Researcher: A tryptophan on a strand of the target, a NUDIX hydrolase from Halorhodospira, stands out in the site our nanobody faces.

The target sequence is: MPRAAAGTACCPEALRARLMGRAWPERGWRRSPGSPVPAAVLIALLEPQGASRILLTRRAGGLRDHPGQVSFPGGRVDPGDPTPEATALREAHEEVGLDPGVVHILGRLGRYHTGTGFVIQPVVAAVREPVAWSPCEGEVEAVFELPLERLREGRVDGEVRVPDPLGRVQRFPAMIHQEQLIWGATAGMLWQLREALQGIG

The starting nanobody is: QVQLVESGGGLVQPRGSLRLSCAASGFDIDDYVLSWYRQAPGKEREMVSTILGEGKVTNYSDSVKGRFTISRDNAKNTVYLHMNSLKPEDTAVYYCNALNETSSPWGQGTQVTVSS

Co-folded model of the target and the binder:
């Protein structure tokens, strides 16, 4: 008898309907005046037979910038990108070798406003084929996959508190999985994905 | 001015112990993810240990688990790394880092040398 793993699979059609069926709230920092830099990330649900996993990357060792930060593949919108989906697919291909031809776009979550002046459009997708990763040297130190079950558990390992100029405190959940620290914008987008997955599967 | 200043490095014998300190000024460490990194000559900077801002949730690289302990003293605005059972492989410059969404200040580093 195969053991059923409740909550470990994703139904892409149901998730697509959920993503299309409501407006997802924007999250992150209140925007400062100025020129927001548009960006997109790919939230790829890797669905070979069995349990679903979420594609993540770890940033190459940095000098001044967030070294070892865990994030989704993604980057700035280029002038030639017609949509945020195009940006997310181009960046994932460049960073980890993910062929756009095996990626099935499901929809969007709410934009995330970073404290560094970016506005990120999360693009949710399914990948049904096994993929061999090819991390881009100098940009991506490692590729790893977060089990969907770990996200569905909803266990927060800690919080980072960030006061705004008005004295209000924003709280960001933090997760540790296999020595990888996941927090900030990445955790925020993962938590909204968790909301979208509620009651599916 | 936002600063992190490491201290406590030095020359130590194998199996010895050392305590590194990282004093922060210009900001409150309560709101940051605090980490120690190290860089040996000719190698990439690598994570040693991390401690989350509110809790005692800690994380360690496999190479130091069971030997090193990270801690913080918010009243002194300082993070510590207690290093025990030191090995020649632990020889490196050790850096303190504080991270939130908007900034990632680094210290200037402190040299730890474990003689063979």
């Amino acid at each position: 008898m195969p053991r059923a793993a409740a909550g470990t699979a994703c139904c892409p059609e149901a998730l697509r309907a959920r993503l299309m069926g409501r407006a997802w709230p924007e999250r992150g920092w209140r925007r400062s005046p100025g020129s927001p830099v548009p960006a997109a990330v790919l939230i790829a649900l890797l669905e070979p037979q069995g349990a679903s996993r979420i594609l993540l990357t770890r940033r190459a060792g940095g000098l001044r910038d967030h070294p070892g930060q865990v994030s989704f593949p993604g980057g700035r919108v280029d002038p030639g990108d017609p949509t945020p989906e195009a940006t997310a697919l181009r960046e994932a291909h460049e960073e980890v070798g993910l062929d756009p031809g095996v990626v099935h776009i499901l929809g969007r979550l709410g934009r995330y406003h970073t404290g560094t002046g970016f506005v990120i459009q999360p693009v949710v997708a399914a990948v049904r084929e096994p993929v061999a990763w090819s991390p881009c040297e100098g940009e991506v130190e490692a590729v790893f996959e977060l089990p969907l079950e770990r996200l569905r558990e909803g266990r927060v390992d800690g919080e980072v508190r960030v006061p705004d100029p008005l004295g209000r405190v924003q709280r960001f959940p933090a997760m540790i999985h296999q020595e990888q620290l996941i927090w900030g914008a990445t955790a925020g987008m993962l938590w909204q994905l968790r909301e979208a997955l509620q009651g599916i599967g | 001015q936002v600063q992190l200043v490491e201290s406590g490095g030095g020359l130590v014998q194998p199996r010895g112990s050392l305590r590194l300190s990282c004093a922060a000024s210009g900001f409150d460490i309560d709101d940051y993810v605090l980490s120690w990194y190290r860089q040996a000559p000719g190698k990439e900077r690598e994570m040693v240990s991390t401690i989350l801002g509110e809790g005692k949730v800690t994380n360690y690289s496999d190479s130091v688990k069971g030997r090193f302990t990270i801690s913080r003293d918010n009243a002194k605005n300082t993070v510590y790394l207690h290093m025990n059972s030191l090995k020649p492989e632990d020889t490196a410059v050790y850096y303190c880092n504080a991270l939130n969404e908007t900034s990632s200040p680094w210290g200037q580093g402190t040299q730890v040398t474990v003689s063979s």

Modeller: The structures and binding changes here are all predictions, with nothing measured. Numbering is sequential along each chain, not by an antibody scheme. Each design is compared with the parent sequence, the best so far.

Researcher: In the binder's CDR1, Asp31 forms a salt bridge with target Arg161 and lies against Pro163. In CDR2, Gly53 grazes target Glu159. Does D31E+G53R reduce affinity?

Modeller: Yes, it is predicted to. No reliable pose emerges, so neither mutation can be singled out.

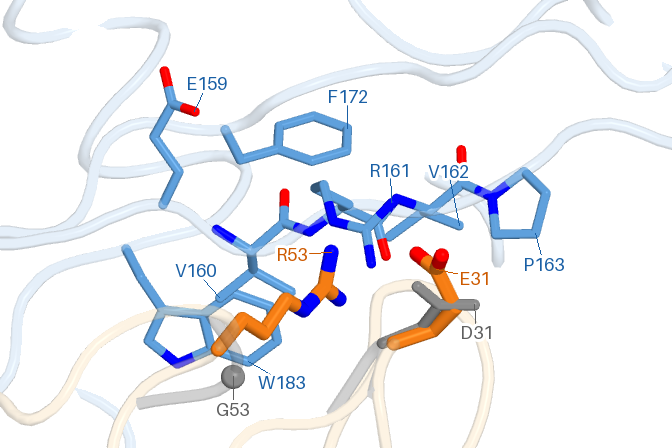
D31E+G53R laid onto the parent's pose near target Glu159, Arg161 and Pro163, with old side chains gray, new ones orange and target residues blue. In every panel, a dashed line is a polar contact in that particular model; only those that persist from model to model count as bonds in the text.

Researcher: Binder Thr50 brushes target Leu181, while Glu54 pairs with target Arg161 but sits near the like-charged Glu159. Briefly: T50Y+E54N and binding?

Modeller: Predicted to impair it. The pose is uncertain, though added bulk or the lost charge could be responsible.

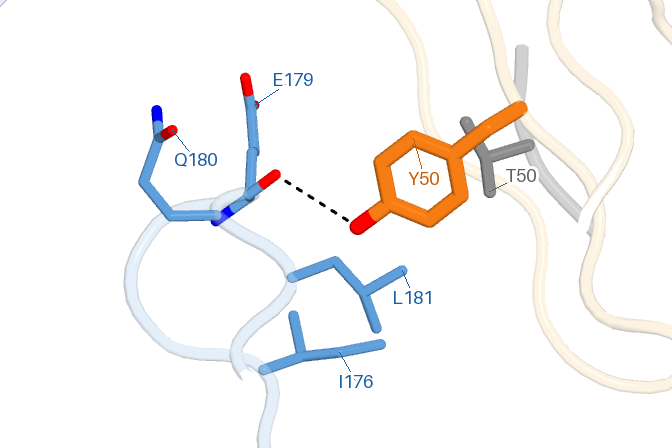
T50Y beside target Ile176, Glu179 and Leu181.

Researcher: Leu99, in CDR3, rests on target His66 and that tryptophan, Trp183. Would the binder do better or worse after L99D?

Modeller: Far better, by prediction. Asp99 keeps both contacts and adds a hydrogen bond to His66, so a short polar partner seems to suit the histidine. Binder Val33 also gains contact with Trp183, and Asn97 with target Pro67. This becomes the parent sequence.

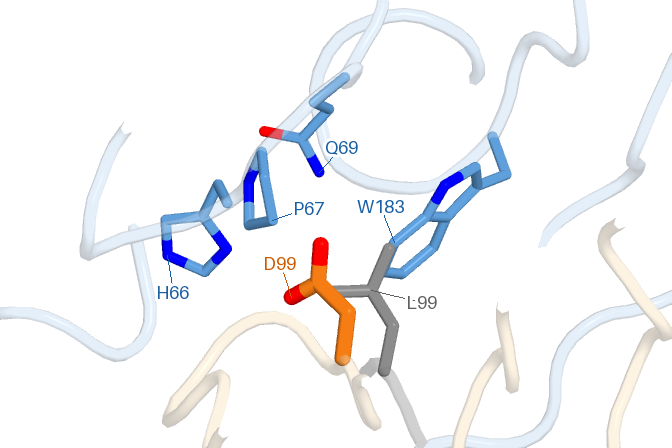
L99D beside target His66 and Trp183.

Researcher: Binder Asp30 scarcely reaches target Arg161, and Val57 in CDR2 lies on target Asp157 and Ile176. How does D30E+V57L compare with the parent?

Modeller: It outperforms it in the prediction, and both mutations are carried forward. The longer Glu30 forms a salt bridge with Arg161, while Leu57 keeps the valine's partners. Either could supply the gain.

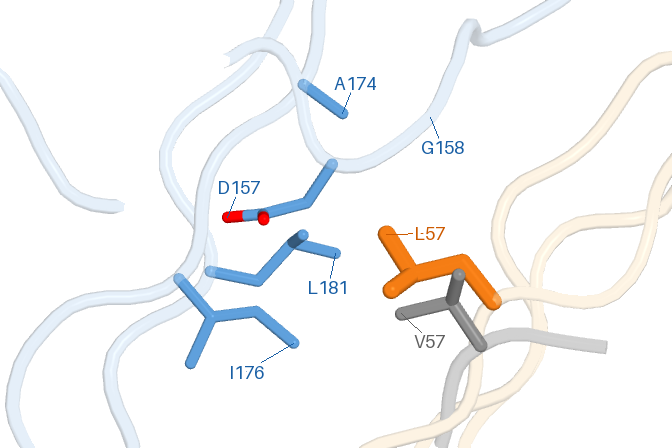
V57L beside target Asp157 and Ile176.

Researcher: Besides that Leu57, binder Asn59 touches target Ile176 and hydrogen-bonds to the Glu179 backbone. Hypothetically, would L57G+N59R make binding worse or better?

Modeller: Much worse, as modelled. Glycine nearly loses Asp157 and Ile176. Arg59 keeps the backbone bond but leaves Ile176 and approaches target Arg58. Lost packing and charge repulsion may both contribute.

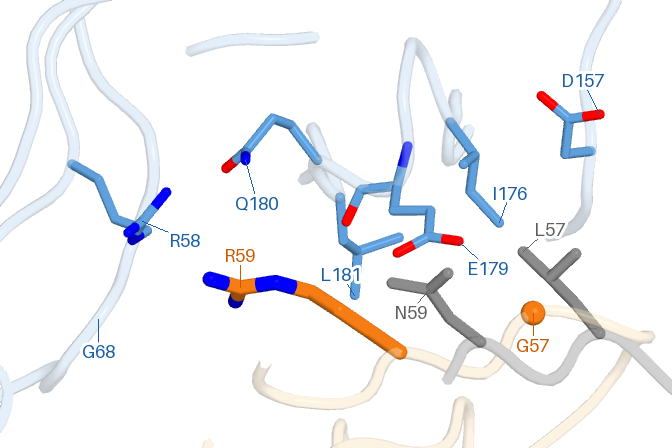
L57G+N59R near target Arg58, Asp157, Ile176 and Glu179.

Researcher: Binder Leu52, in CDR2, lies along the target strand at Gly158, Glu159 and Val160. Assess whether L52F gains or loses affinity.

Modeller: It is predicted to lose a great deal. The ring keeps Val160 and reaches target Ala174, Ile176 and Leu181, but leaves Gly158 and Glu159. Fit along the strand may matter more than extra hydrophobic contact.

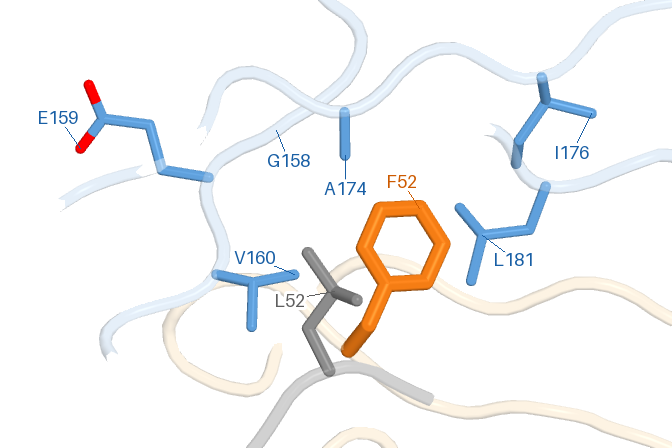
L52F among target Gly158, Val160, Ile176 and Leu181.

Researcher: Binder Leu57 covers target Asp157 and Ile176, and Asp99 bonds to His66 beside Trp183. Does L57I+D99R reduce affinity?

Modeller: Yes, sharply, in the prediction. Ile57 loses Ile176. Arg99 bonds to the target's Pro67 backbone but abandons His66 and Trp183, probably a poor trade.

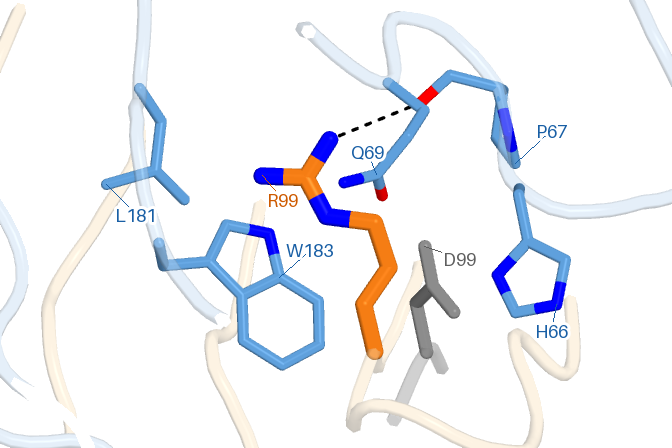
D99R near target His66, Pro67 and Trp183.

Researcher: Glu101 in CDR3 hydrogen-bonds to target Trp29, Tyr112 and the Ala185 backbone. Briefly: E101D and binding?

Modeller: Essentially no predicted effect, so the parent stays. The shorter acid keeps the Trp29 bond and settles against Trp29 and target Gly115, perhaps offsetting the lost bonds.

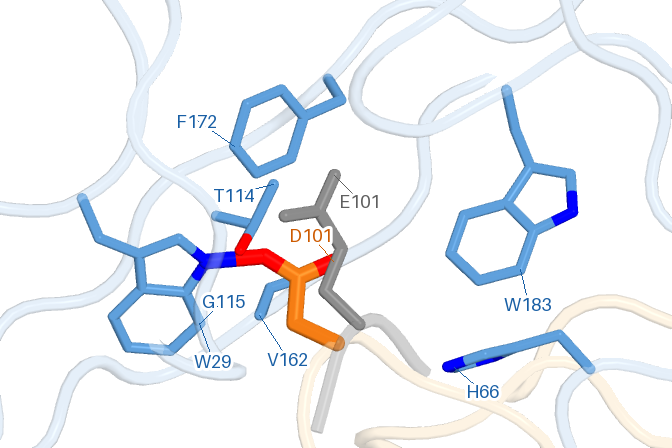
E101D near target Trp29 and Gly115.

Researcher: With binder Leu52 on target Gly158 to Val160, and Leu57 on Asp157 and Ile176, would binding be better or worse after L52F+L57V?

Modeller: Worse, the prediction suggests. Phe52 again reaches Ala174, Ile176 and Leu181, this time keeping Gly158, while Val57 makes only glancing contact. The loss is smaller than with L52F alone, possibly because valine leaves the ring more room.

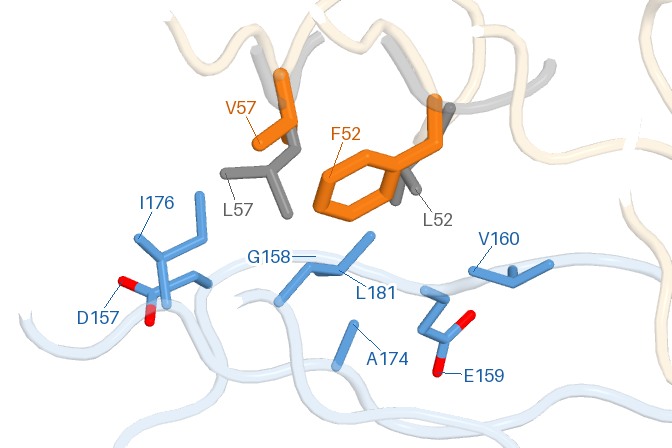
L52F+L57V near target Asp157, Gly158, Val160 and Ile176.

Researcher: Starting from those same leucine contacts, how does L52H+L57K compare with the parent?

Modeller: It falls far short in predicted affinity, with no dependable pose. Polar side chains may be ill suited to covering target Val160 and Ile176.

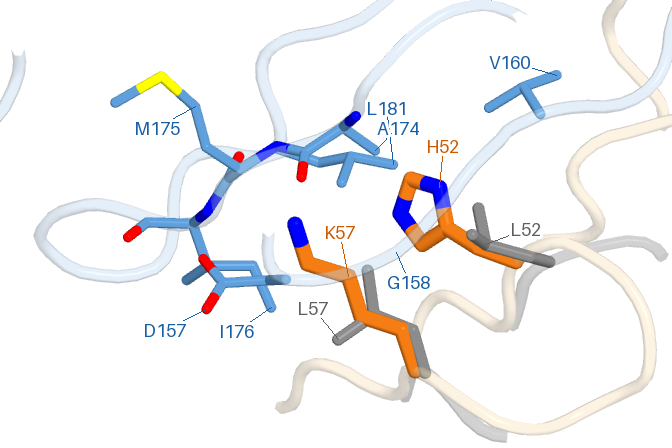
L52H+L57K laid onto the parent's pose near target Asp157, Val160 and Ile176.

Researcher: Binder Asp99 engages target His66 and Trp183, and Asn100 skims both, along with Val162. Would D99E+N100G make binding worse or better?

Modeller: Far worse, as computed. Glu99 keeps the aspartate's contacts and Gly100 still touches little, so local contacts don't explain it. Binder Asn97 loses target Pro67, and a longer acid or more flexible backbone might be unsettling CDR3.

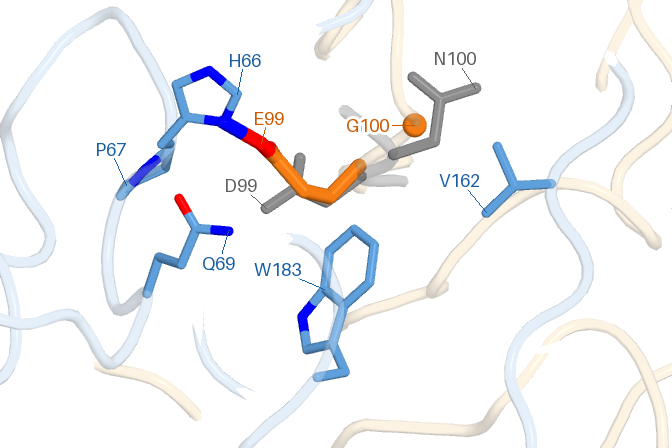
D99E+N100G near target His66, Val162 and Trp183.

Researcher: Binder Asn59 sits on target Ile176 and bonds to the Glu179 backbone. Is N59H likely to gain or lose affinity?

Modeller: A large loss is expected. His59 keeps the bond but trades Ile176 for target Gln180 and Leu181, and binder Asp62 loses its backbone bond to Glu179. Like arginine, histidine may be too large here.

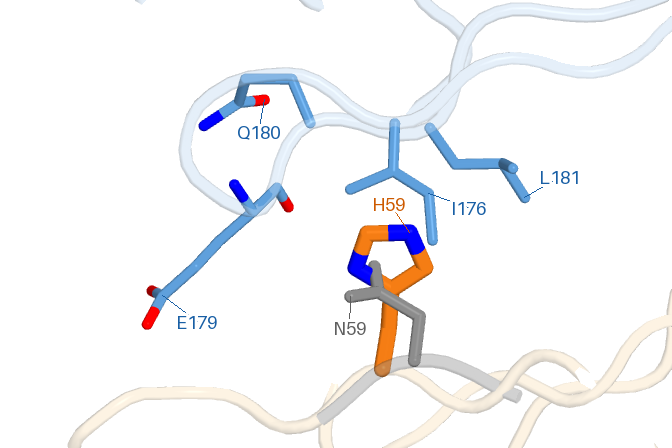
N59H beside target Ile176, Glu179, Gln180 and Leu181.

Researcher: Binder Asp99 bonds to target His66, and Thr102 rests on target Trp29 and Gly115. Does D99E+T102P reduce affinity?

Modeller: Yes, the predicted drop is large. Glu99 keeps Trp183 but loses His66, making a backbone hydrogen bond with target Gln69. Pro102 moves to target Thr116. The loop seems to shift, though either mutation could cause that.

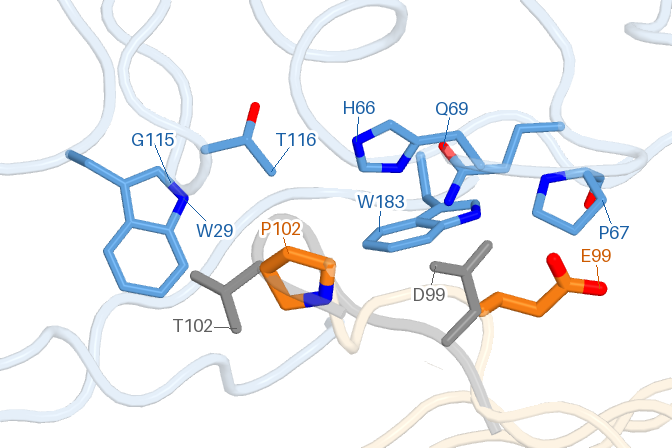
D99E+T102P near target Trp29, His66, Gln69 and Thr116.

Researcher: Val33 in CDR1 contacts target Val160 and Trp183, while binder Thr58 just grazes Ile176. Briefly: V33K+T58N and binding?

Modeller: Predicted to impair it badly. Lys33 keeps Trp183 and swaps Val160 for target Leu181, while Asn58 stays peripheral. A charge in this hydrophobic patch is the likelier cause, though it isn't tested alone.

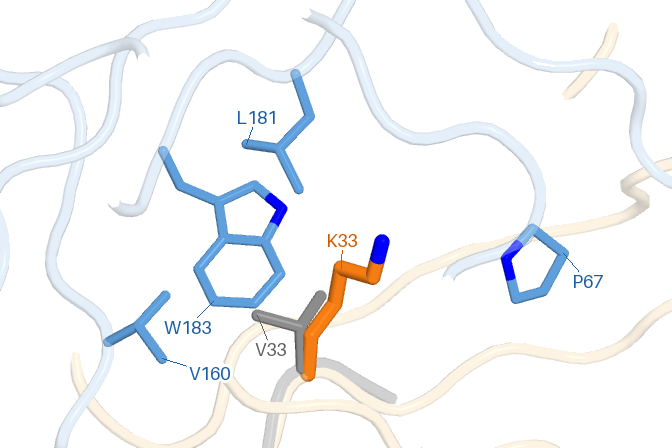
V33K among target Val160, Leu181 and Trp183.

Researcher: Asn97 in CDR3 leans on target Pro67. Would the binder do better or worse after N97D?

Modeller: Worse, in the model. Asp97 keeps that contact, so the contacts offer no explanation. An unpaired charge near binder Asp99 may be costly.

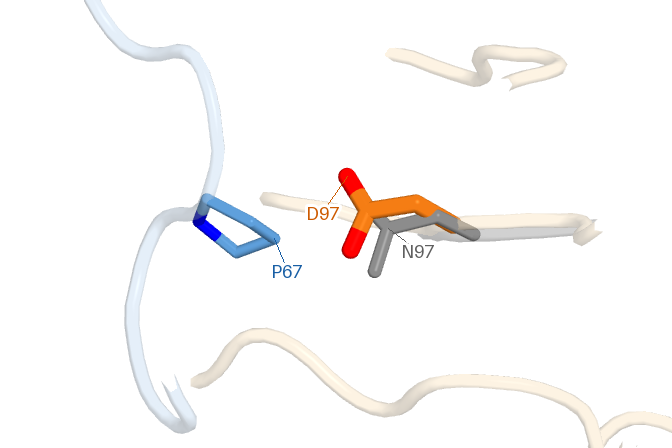
N97D beside target Pro67.

Researcher: Binder Asp31 pairs with target Arg161 and touches Pro163, and Ser103 hardly meets His66. How does D31Y+S103N compare with the parent?

Modeller: It is predicted to outperform it and becomes the parent. Tyr31 gives up the salt bridge to lie against Arg161 and Pro163, both good partners for an aromatic ring, while binder Glu30 and Glu54 still pair with the arginine. Asn103 remains marginal, which points to the tyrosine without proving it.

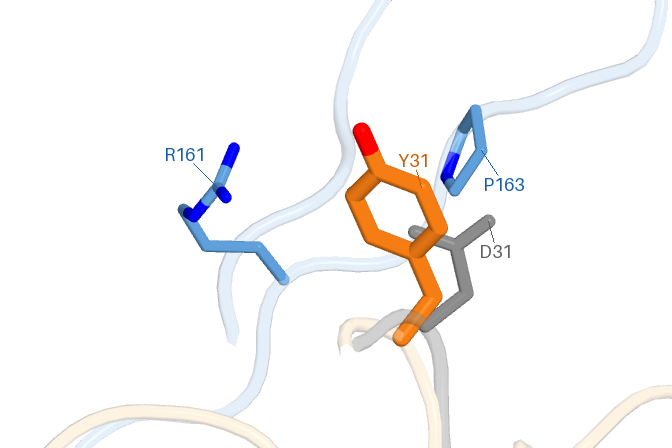
D31Y beside target Arg161 and Pro163.

Researcher: Binder Leu52 still lines target Gly158 to Val160, and Leu57 covers Asp157 and Ile176. Would L52A+L57D make binding worse or better?

Modeller: Much worse, by prediction. Ala52 only grazes Val160 and Leu181, and Asp57 shifts to Gly158. Both give up hydrophobic packing, and target Asp157 may repel the new acid.

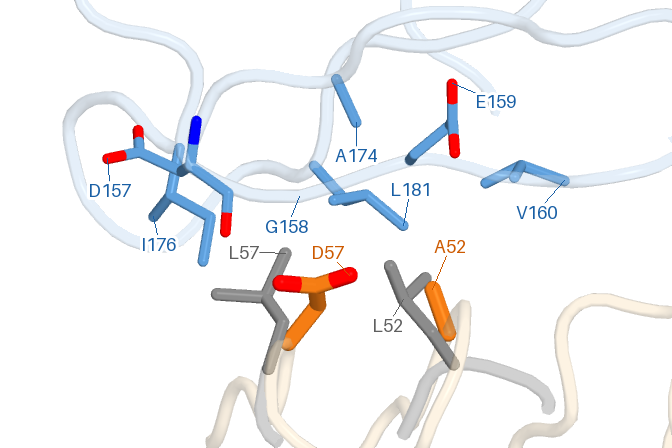
L52A+L57D near target Asp157, Gly158, Val160 and Ile176.

Researcher: Which design comes out best overall?

Modeller: The one carrying D30E+D31Y+V57L+L99D+S103N. It has a confidently modelled interface and is predicted to bind far better than the start.

Its sequence is: QVQLVESGGGLVQPRGSLRLSCAASGFDIEYYVLSWYRQAPGKEREMVSTILGEGKLTNYSDSVKGRFTISRDNAKNTVYLHMNSLKPEDTAVYYCNADNETNSPWGQGTQVTVSS

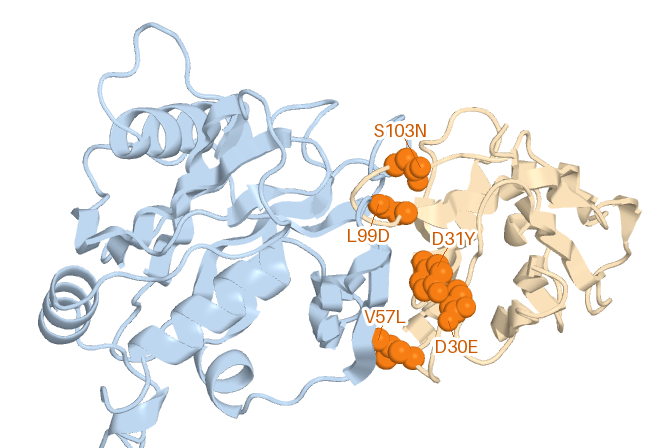
The final complex, with the target pale blue, the binder pale orange and side chains that differ from the start as orange spheres.

Researcher: What does this target want from a binder?

Modeller: The predictions most clearly favor aspartate at binder position 99, against target His66 and Trp183. They favor hydrophobic side chains of moderate size, Val33, Leu52 and Leu57, over the target's strands, and a compact Asn59 at the Glu179 backbone. Around target Arg161, they favor the binder's acidic Glu30 and Glu54 with aromatic Tyr31, although those positions change only in paired mutations. Either acid serves at binder position 101, by target Trp29.

They disfavor a ring at binder position 52, larger residues at 59 and an acid at 97. Designs with a charge at 33 or 57, or a longer side chain replacing Asp99, also fare poorly, though always alongside another mutation.